# Nanobody edits against a Bacteroidota carboxypeptidase regulatory-like domain-containing protein

Target sequence: MKHVLIWMLLSFASYACHKSNTVTSGCDILNTYAQNAQKVTITKGVWGTVSLMEGNCMPMVPPATNTCKHCPVQRTIKVYPYTLQQNATLVPNTASFYESFNVPAVAEITADANGFYEINLPDGQYSLAIVENGKLYASGLDEQGGLNPVTINGGVQKVNLIMTYKAVF

Starting nanobody, numbered sequentially along the chain: EVQLVESGGGLVQPGGSLTLSCAASGFRFFDNIMAWYRQAPGKKRELVAGIKPTGSTSYMDSVKGRFTISRDNAKNSVYLQMNSLRAEDTAVYYCATKVINRQGVFDVWGQGTLVTVSS

Structure prediction before any mutation:
Amino acid sequence: MKHVLIWMLLSFASYACHKSNTVTSGCDILNTYAQNAQKVTITKGVWGTVSLMEGNCMPMVPPATNTCKHCPVQRTIKVYPYTLQQNATLVPNTASFYESFNVPAVAEITADANGFYEINLPDGQYSLAIVENGKLYASGLDEQGGLNPVTINGGVQKVNLIMTYKAVF
Amino acid sequence: EVQLVESGGGLVQPGGSLTLSCAASGFRFFDNIMAWYRQAPGKKRELVAGIKPTGSTSYMDSVKGRFTISRDNAKNSVYLQMNSLRAEDTAVYYCATKVINRQGVFDVWGQGTLVTVSS
Repeated sequence: MKHVLIWMLLSFASYACHKSNTVTSGCDILNTYAQNAQKVTITKGVWGTVSLMEGNCMPMVPPATNTCKHCPVQRTIKVYPYTLQQNATLVPNTASFYESFNVPAVAEITADANGFYEINLPDGQYSLAIVENGKLYASGLDEQGGLNPVTINGGVQKVNLIMTYKAVF
Repeated sequence: EVQLVESGGGLVQPGGSLTLSCAASGFRFFDNIMAWYRQAPGKKRELVAGIKPTGSTSYMDSVKGRFTISRDNAKNSVYLQMNSLRAEDTAVYYCATKVINRQGVFDVWGQGTLVTVSS
């Protein structure tokens, strides 16, 4: 009786150590989103995960052999006043890379190794950019042409920033 | 809310033709790849055809030359023209896309439309 109980306790301890040695792949984006949501400490501003998609990203039937890589990435995020695409300088022959938003950034942060970022911001309207290849990446537009827009009005906003320039759809 | 609604399935004789439609809402249709999949009874769901925002198309080998995928961005619709239908084309056909938004990346599926090829 006592030996069985001690053995089960040791088994649980070994399982806990195995769990810490089981690397959750940085390419399990849904799990990464869930883990990063537990890291949020701000009460006003923006948070999320920065990630990169690569490869053939056609819709897949579960359970799928993954031909589309979607991994968190450690990148710098810059926050700008709300910026219209027409006022930014696009990198020629690209759809989502900018030389400049032509205004100073109001904040910046580098995401952690799992792509998590958070930034305290006062109420207002902002545009988010990822620093990628020495340029500003922004793929989203609202109806007015605002680049990667986010509005802060008394709380936190989740904004996952996804780069798709290496993906084929 | 993102939705895909298929229509145009039915019973058709071998050698016949049928046009499937997929109406899309709740996302920027013209920015998305659209695809048709099918699932025959007792079989795995398989990719039939895809169409990029550019109009570029791809097809599974067994339907090349018989099926044509097309899109109408003004109607937010994608179509599958099926000609020279065979019994092995009997399946539920699904419209699908990949939506990318602030919450993440999601595969979106319609409910399906049944195509039966039988004499």

Every structure and every effect on binding described here is a computational prediction, not a measurement.

## CDR3 at the target surface

Problem: The first step makes the edit G104M in CDR3 of the starting nanobody. How does the variant compare?

Solution: It ranks worse, and the start remains the running best. Binder G104 only grazes target Y33, N160 and I162, and with methionine there the complex cannot be modelled reliably. Glycine has no side chain and permits unusual backbone angles, so the loop may need its small size or its flexibility.

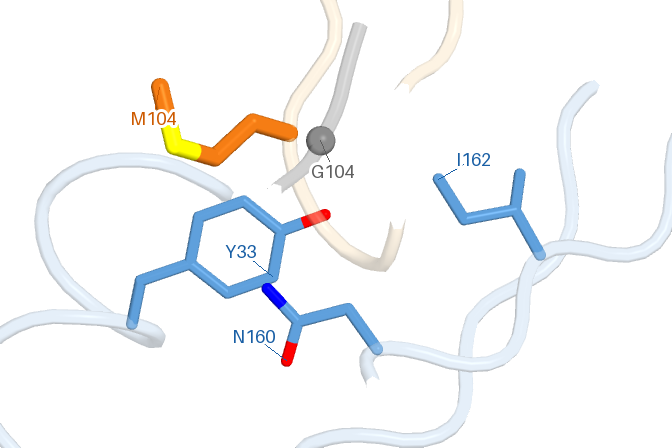
G104M is overlaid on the earlier pose, with the old residue in gray, the new one in orange and target Y33, N160 and I162 in blue. Dashes in these pictures mark polar contacts in a single prediction; the text counts only contacts that most of the models share.

Problem: What does K98M, also in CDR3, do?

Solution: It gives a poorer predicted binder. Binder K98 lies against target M53, C57, P59 and F169, whereas the variant's placement is uncertain. Methionine looks suited to these nonpolar neighbours, but lysine already offers a long hydrocarbon stem, and its charged tip may add something that methionine cannot.

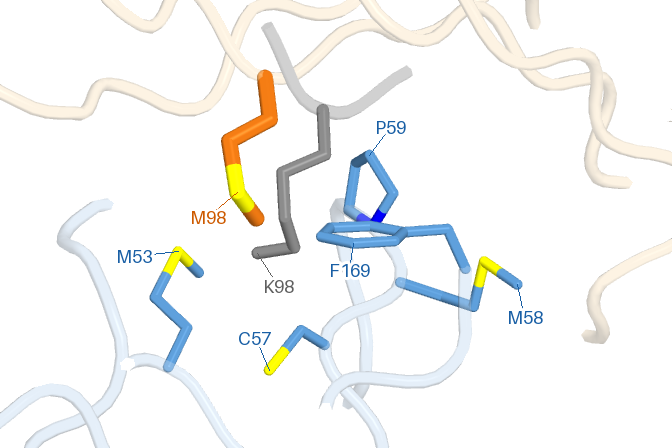
K98M is shown with target M53, C57, M58, P59 and F169.

Problem: How does the CDR3 edit D107F fare?

Solution: The variant is inferior by the score. Binder D107 rests on target P59 and hydrogen-bonds to the backbone of target M60. No dependable pose emerges with phenylalanine, whose ring cannot make that bond and may be too bulky here.

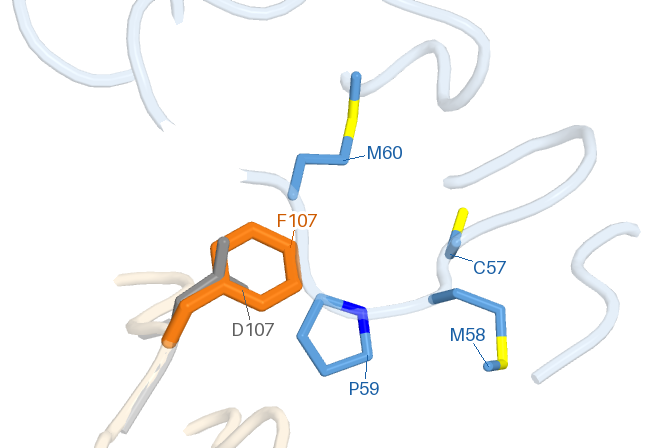
D107F is overlaid on the earlier pose beside target C57, M58, P59 and M60.

## CDR1 and the middle of CDR3

Problem: This step pairs a CDR1 edit with a CDR3 edit, I33L/R102L. What happens?

Solution: The pair ranks worse than the start. Binder I33 contacts target M58 and F169, while binder R102 lies on target V159 and hydrogen-bonds through its backbone to target N160. The variant cannot be placed with confidence. Leucine changes the branching at one site and removes a charge at the other, and either could be responsible.

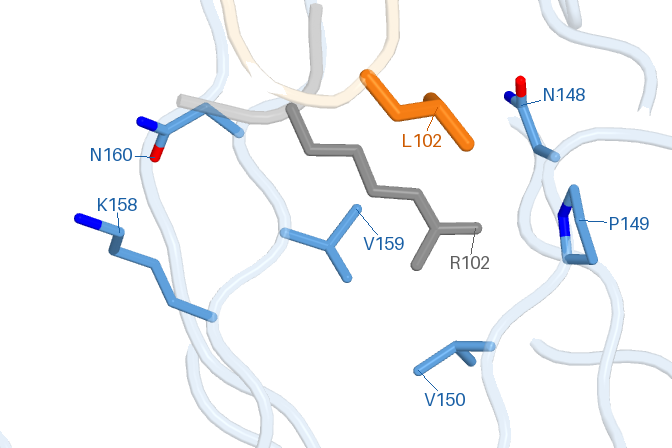
R102L is shown with target N148, P149, V150, K158, V159 and N160.

Problem: Where does R28Y/Q103E, again spanning CDR1 and CDR3, rank?

Solution: It ranks better and becomes the running best. Binder R28 hydrogen-bonds to the backbone of target L141, a residue that the tyrosine only brushes. At binder position 103, a hydrogen bond to target K158 becomes a salt bridge, and the backbone bond to target N160 persists. Pairing opposite charges plausibly explains the gain, but the edits come together and the pose shifts, so neither can take the credit.

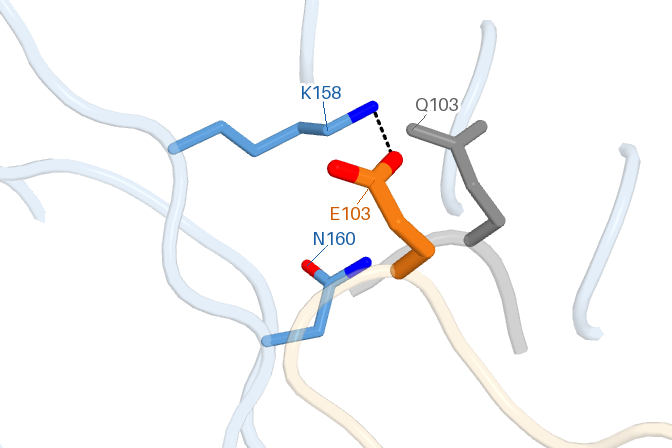
Q103E is shown with target K158 and N160, with the old binder overlaid on the new pose.

Problem: With R28Y/Q103E carried forward, what does F30W in CDR1 do?

Solution: The result is a poorer predicted binder. Binder F30 sits against target S139 and G140, but tryptophan keeps no consistent contact with the target. The larger ring probably fails to fit where phenylalanine does.

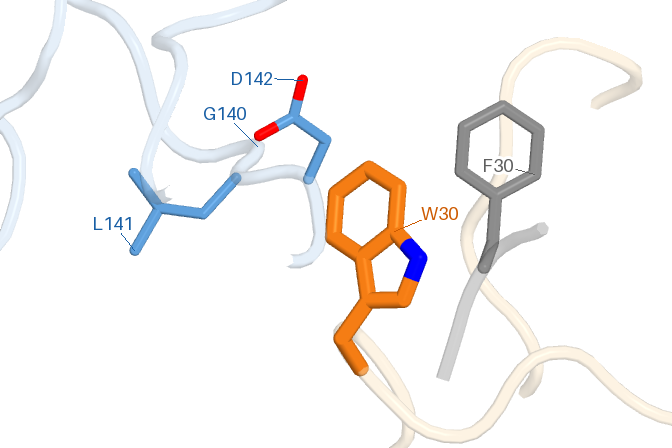
F30W is shown with target G140, L141 and D142, with the old binder overlaid on the new pose.

Problem: How does G104I in CDR3 compare with the running best?

Solution: It ranks far worse. Binder G104 lightly touches target Y33 and I162, and the isoleucine variant has no trustworthy pose. Together with the methionine result, this suggests that the loop has trouble accepting a bulky side chain here.

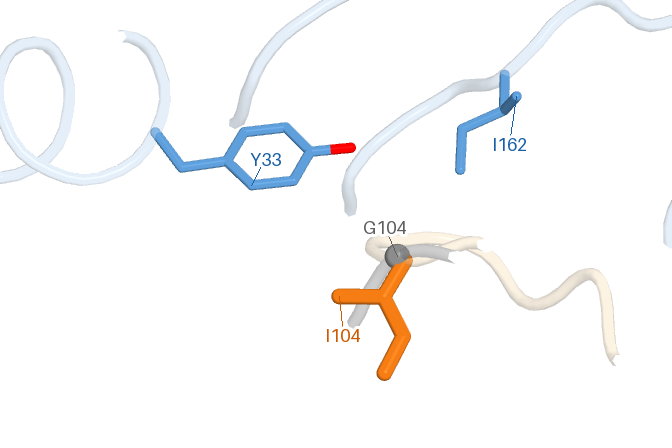
G104I is overlaid on the earlier pose beside target Y33 and I162.

Problem: Both edits in Y28R/I33F fall in CDR1. What is their effect?

Solution: The variant is far superior by the score and becomes the running best. Where binder Y28 only skims target L141, the restored arginine packs against it and hydrogen-bonds to the backbone of target D142. Binder F33 keeps isoleucine's contacts with target M58 and F169 and adds target P59. Aromatic rings generally pack well against methionine, proline and other rings. Both edits add contacts, and their shares cannot be separated.

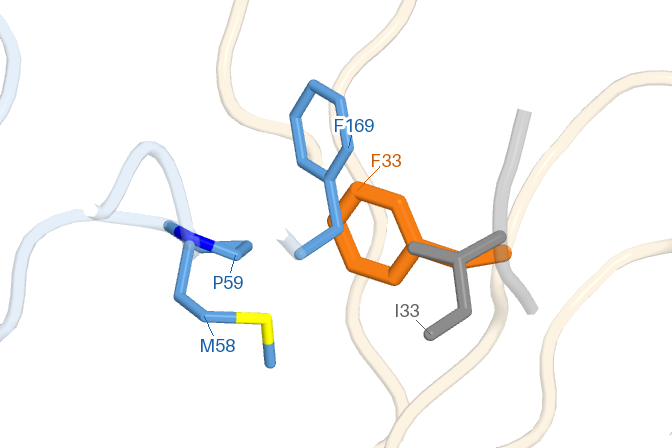
I33F is shown with target M58, P59 and F169.

## CDR3 along target residues 157 to 162

Problem: The running best now carries I33F/Q103E relative to the start. How does R102Q in CDR3 fare?

Solution: It makes a far poorer predicted binder. Binder R102 hydrogen-bonds to target Q157, lies on target V159 and pairs backbone to backbone with target N160. With glutamine, the binding mode is unresolved. Glutamine has the same backbone groups, so the loss probably reflects arginine's reach or charged head.

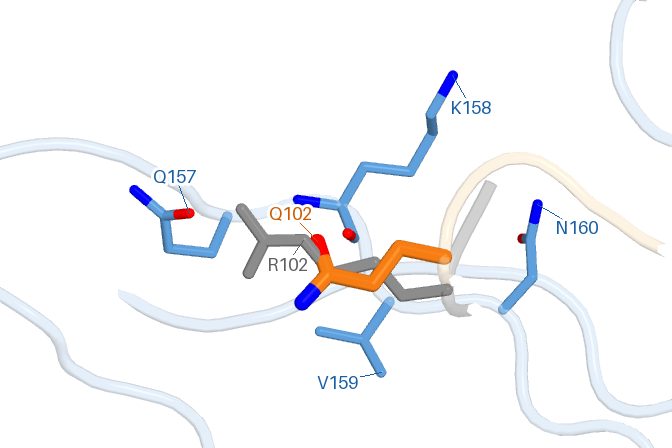
R102Q is overlaid on the earlier pose beside target Q157, K158, V159 and N160.

Problem: What follows from the CDR3 pair R102Y/V105I?

Solution: By the score, it is far inferior. The edits replace the arginine beside target Q157, V159 and N160 and enlarge the valine that meets target M53, H70 and I162. The new contacts cannot be assigned reliably. A rigid ring may be a poor substitute for arginine, isoleucine may crowd its site, or both.

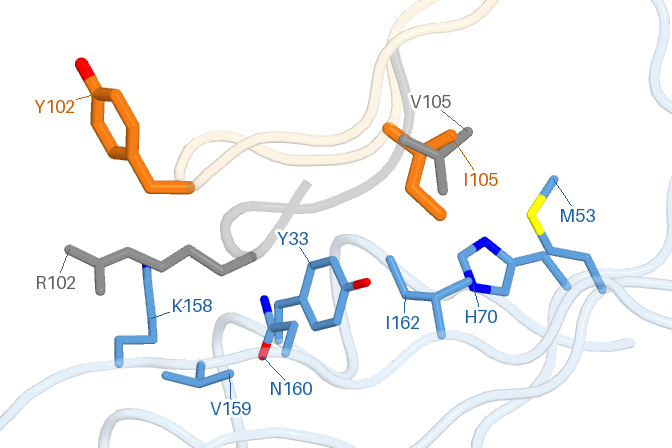
R102Y/V105I is overlaid on the earlier pose beside target Y33, M53, H70, K158, V159, N160 and I162.

Problem: How does R102Q/V105Q, at the same positions, compare?

Solution: It ranks far worse than the running best. A polar amide replaces the valine next to target M53, H70 and I162, and no convincing pose results. R102Q alone already causes a large drop, so this step says little about V105Q.

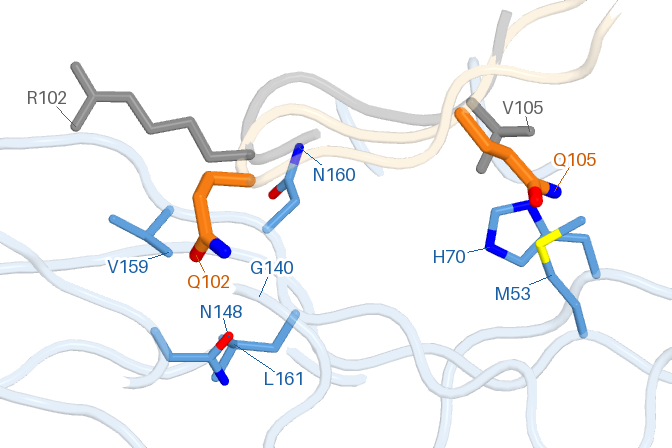
R102Q/V105Q is overlaid on the earlier pose beside target M53, H70, G140, N148, V159, N160 and L161.

## CDR1 and CDR3 against the target's loops

Problem: What does R28K/A35P do in CDR1?

Solution: The variant is a far poorer predicted binder. Lysine keeps the charge of binder R28 but not its hold on target L141 and D142, and proline loses alanine's faint contact with target M58. Elsewhere, binder F33 leaves target P59, and binder Y37 and R45 leave target V61, although binder K98 gains target M53 and binder W109 gains target M60. Proline may distort the backbone and cause these wider changes, but it is not tested alone.

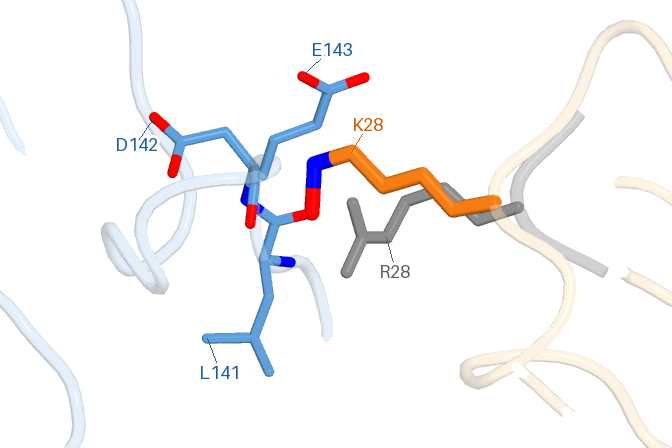
R28K is shown with target L141, D142 and E143.

Problem: Where does R28H/R102N, in CDR1 and CDR3, rank?

Solution: It ranks far worse. One binder arginine reaches target L141 and D142, and the other target Q157, V159 and N160. Both replacements are shorter and largely uncharged, so they may fall short of those partners, though the variant's pose is too uncertain to tell.

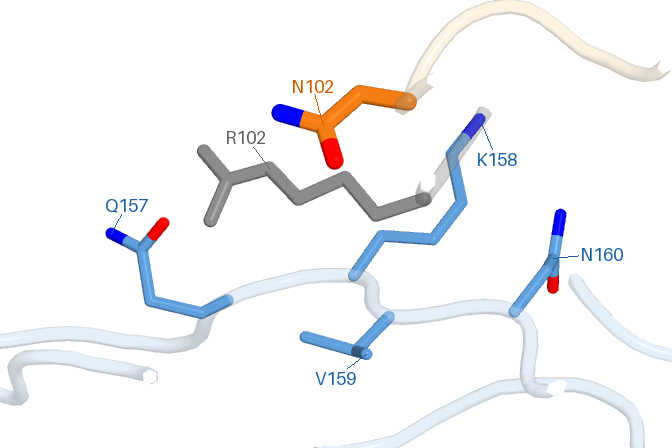
R102N is overlaid on the earlier pose beside target Q157, K158, V159 and N160.

Problem: The same two loops receive F33M/E103W. What is the outcome?

Solution: This pair is far inferior by the score. Binder M33 retains target M58 and F169 but loses target P59. Binder W103 keeps the backbone bond to target N160 and packs against target K158 in place of the salt bridge. Target P59 also trades binder A96 for binder K98, and binder R102 gains packing on target Q157 and a bond to the backbone of target K158. Losing the ring at 33 or the charge at 103 may outweigh those gains.

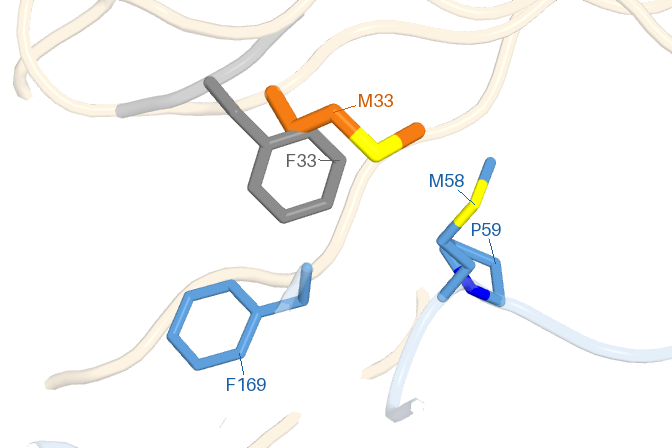
F33M is shown with target M58, P59 and F169.

Problem: How does R28N/D107T, with one edit in each of these loops, fare?

Solution: A far poorer predicted binder results. Binder R28 and D107 hydrogen-bond to the target backbone at D142 and M60, respectively, and the variant settles into no clear pose. The shorter, neutral replacements may miss those bonds, but neither edit is isolated.

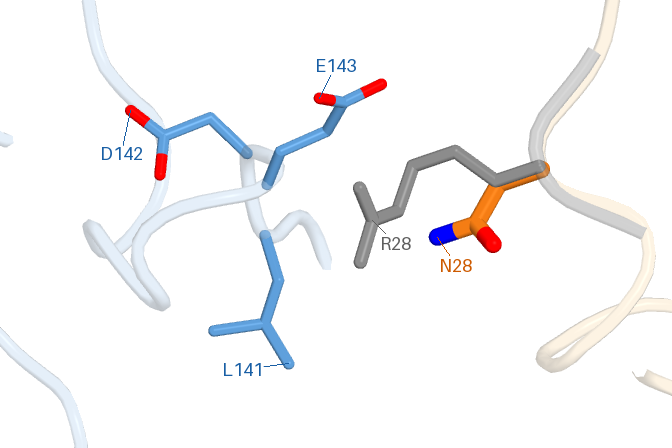
R28N is overlaid on the earlier pose beside target L141, D142 and E143.

## Around target M53, M58 and F169

Problem: What is the effect of V105A in CDR3?

Solution: The variant is a better predicted binder and becomes the running best. Binder V105 touches target M53, H70 and I162, whereas alanine touches only M53, which binder K98 now contacts too. The smaller side chain may let the loop settle more comfortably, so fewer contacts at one residue need not mean a poorer design.

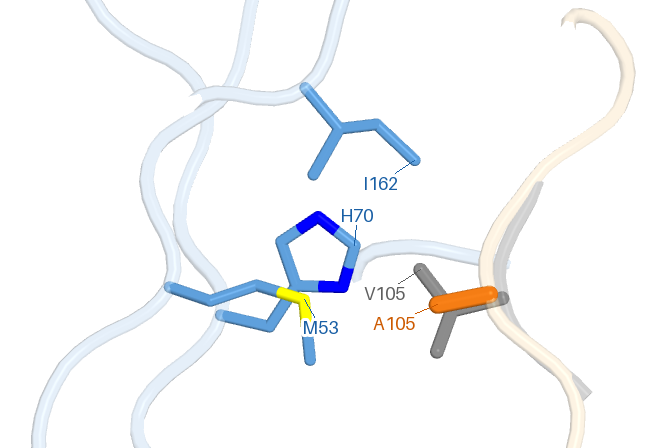
V105A is shown with target M53, H70 and I162.

Problem: With V105A carried forward, how does F33I/E103N in CDR1 and CDR3 compare?

Solution: It ranks far worse. Binder I33 keeps target M58 and F169 but gives up target P59. Binder position 103 bonds through its backbone to target N160 both before and after, and the earlier salt bridge is already absent from the running best. The contacts therefore point toward the lost ring, although E103N may contribute.

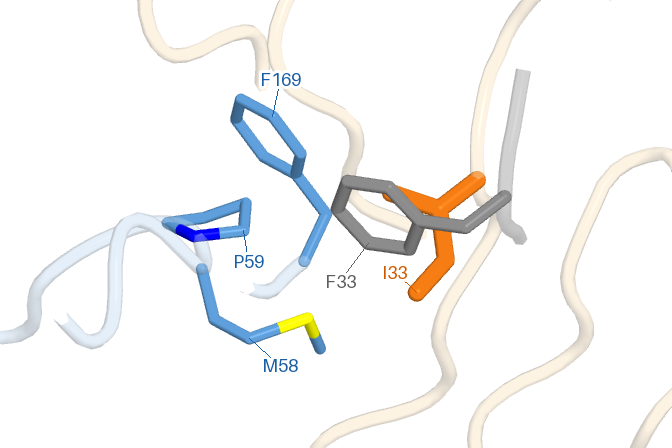
F33I is shown with target M58, P59 and F169.

## The whole interface

The overall best design carries I33F/Q103E/V105A and ranks far better than the start, with a confidently predicted interface.

Its sequence: EVQLVESGGGLVQPGGSLTLSCAASGFRFFDNFMAWYRQAPGKKRELVAGIKPTGSTSYMDSVKGRFTISRDNAKNSVYLQMNSLRAEDTAVYYCATKVINREGAFDVWGQGTLVTVSS

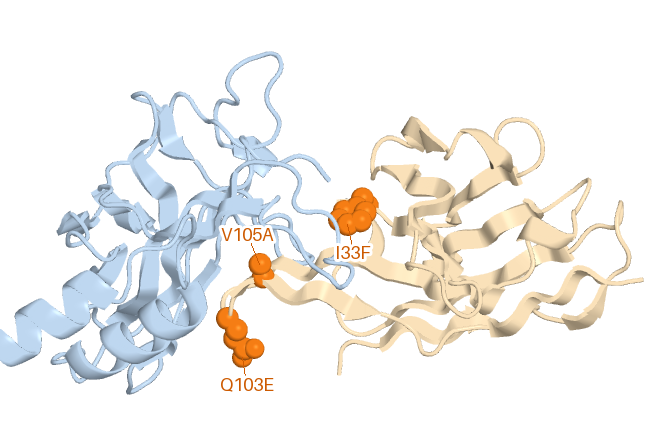
The final complex shows the target in pale blue and the binder in pale orange, with the I33F/Q103E/V105A side chains as orange spheres.

The predictions favor a binder that covers the target's nonpolar M53, M58, P59, V61 and F169. Binder F33, A96, K98 and I100 do much of this, supported by framework Y37, R45, L47 and W109. Phenylalanine appears preferable at binder position 33, where it reaches target P59, though the evidence comes from paired edits.

Around that patch, the predictions favor binder R102 along target Q157 to N160, binder D107 at the backbone of target M60, and binder K98 at the backbone of target C57. Arginine at binder position 28, beside target L141, and glutamate at 103, near target K158, have less direct support.

Elsewhere on the binder, the predictions favor restraint in size: glycine at 104, alanine over valine at 105, and phenylalanine over tryptophan at 30. They argue against bulk at 104, nonpolar replacements at 98 and 107, giving up arginine at 102 and, more tentatively, proline at 35.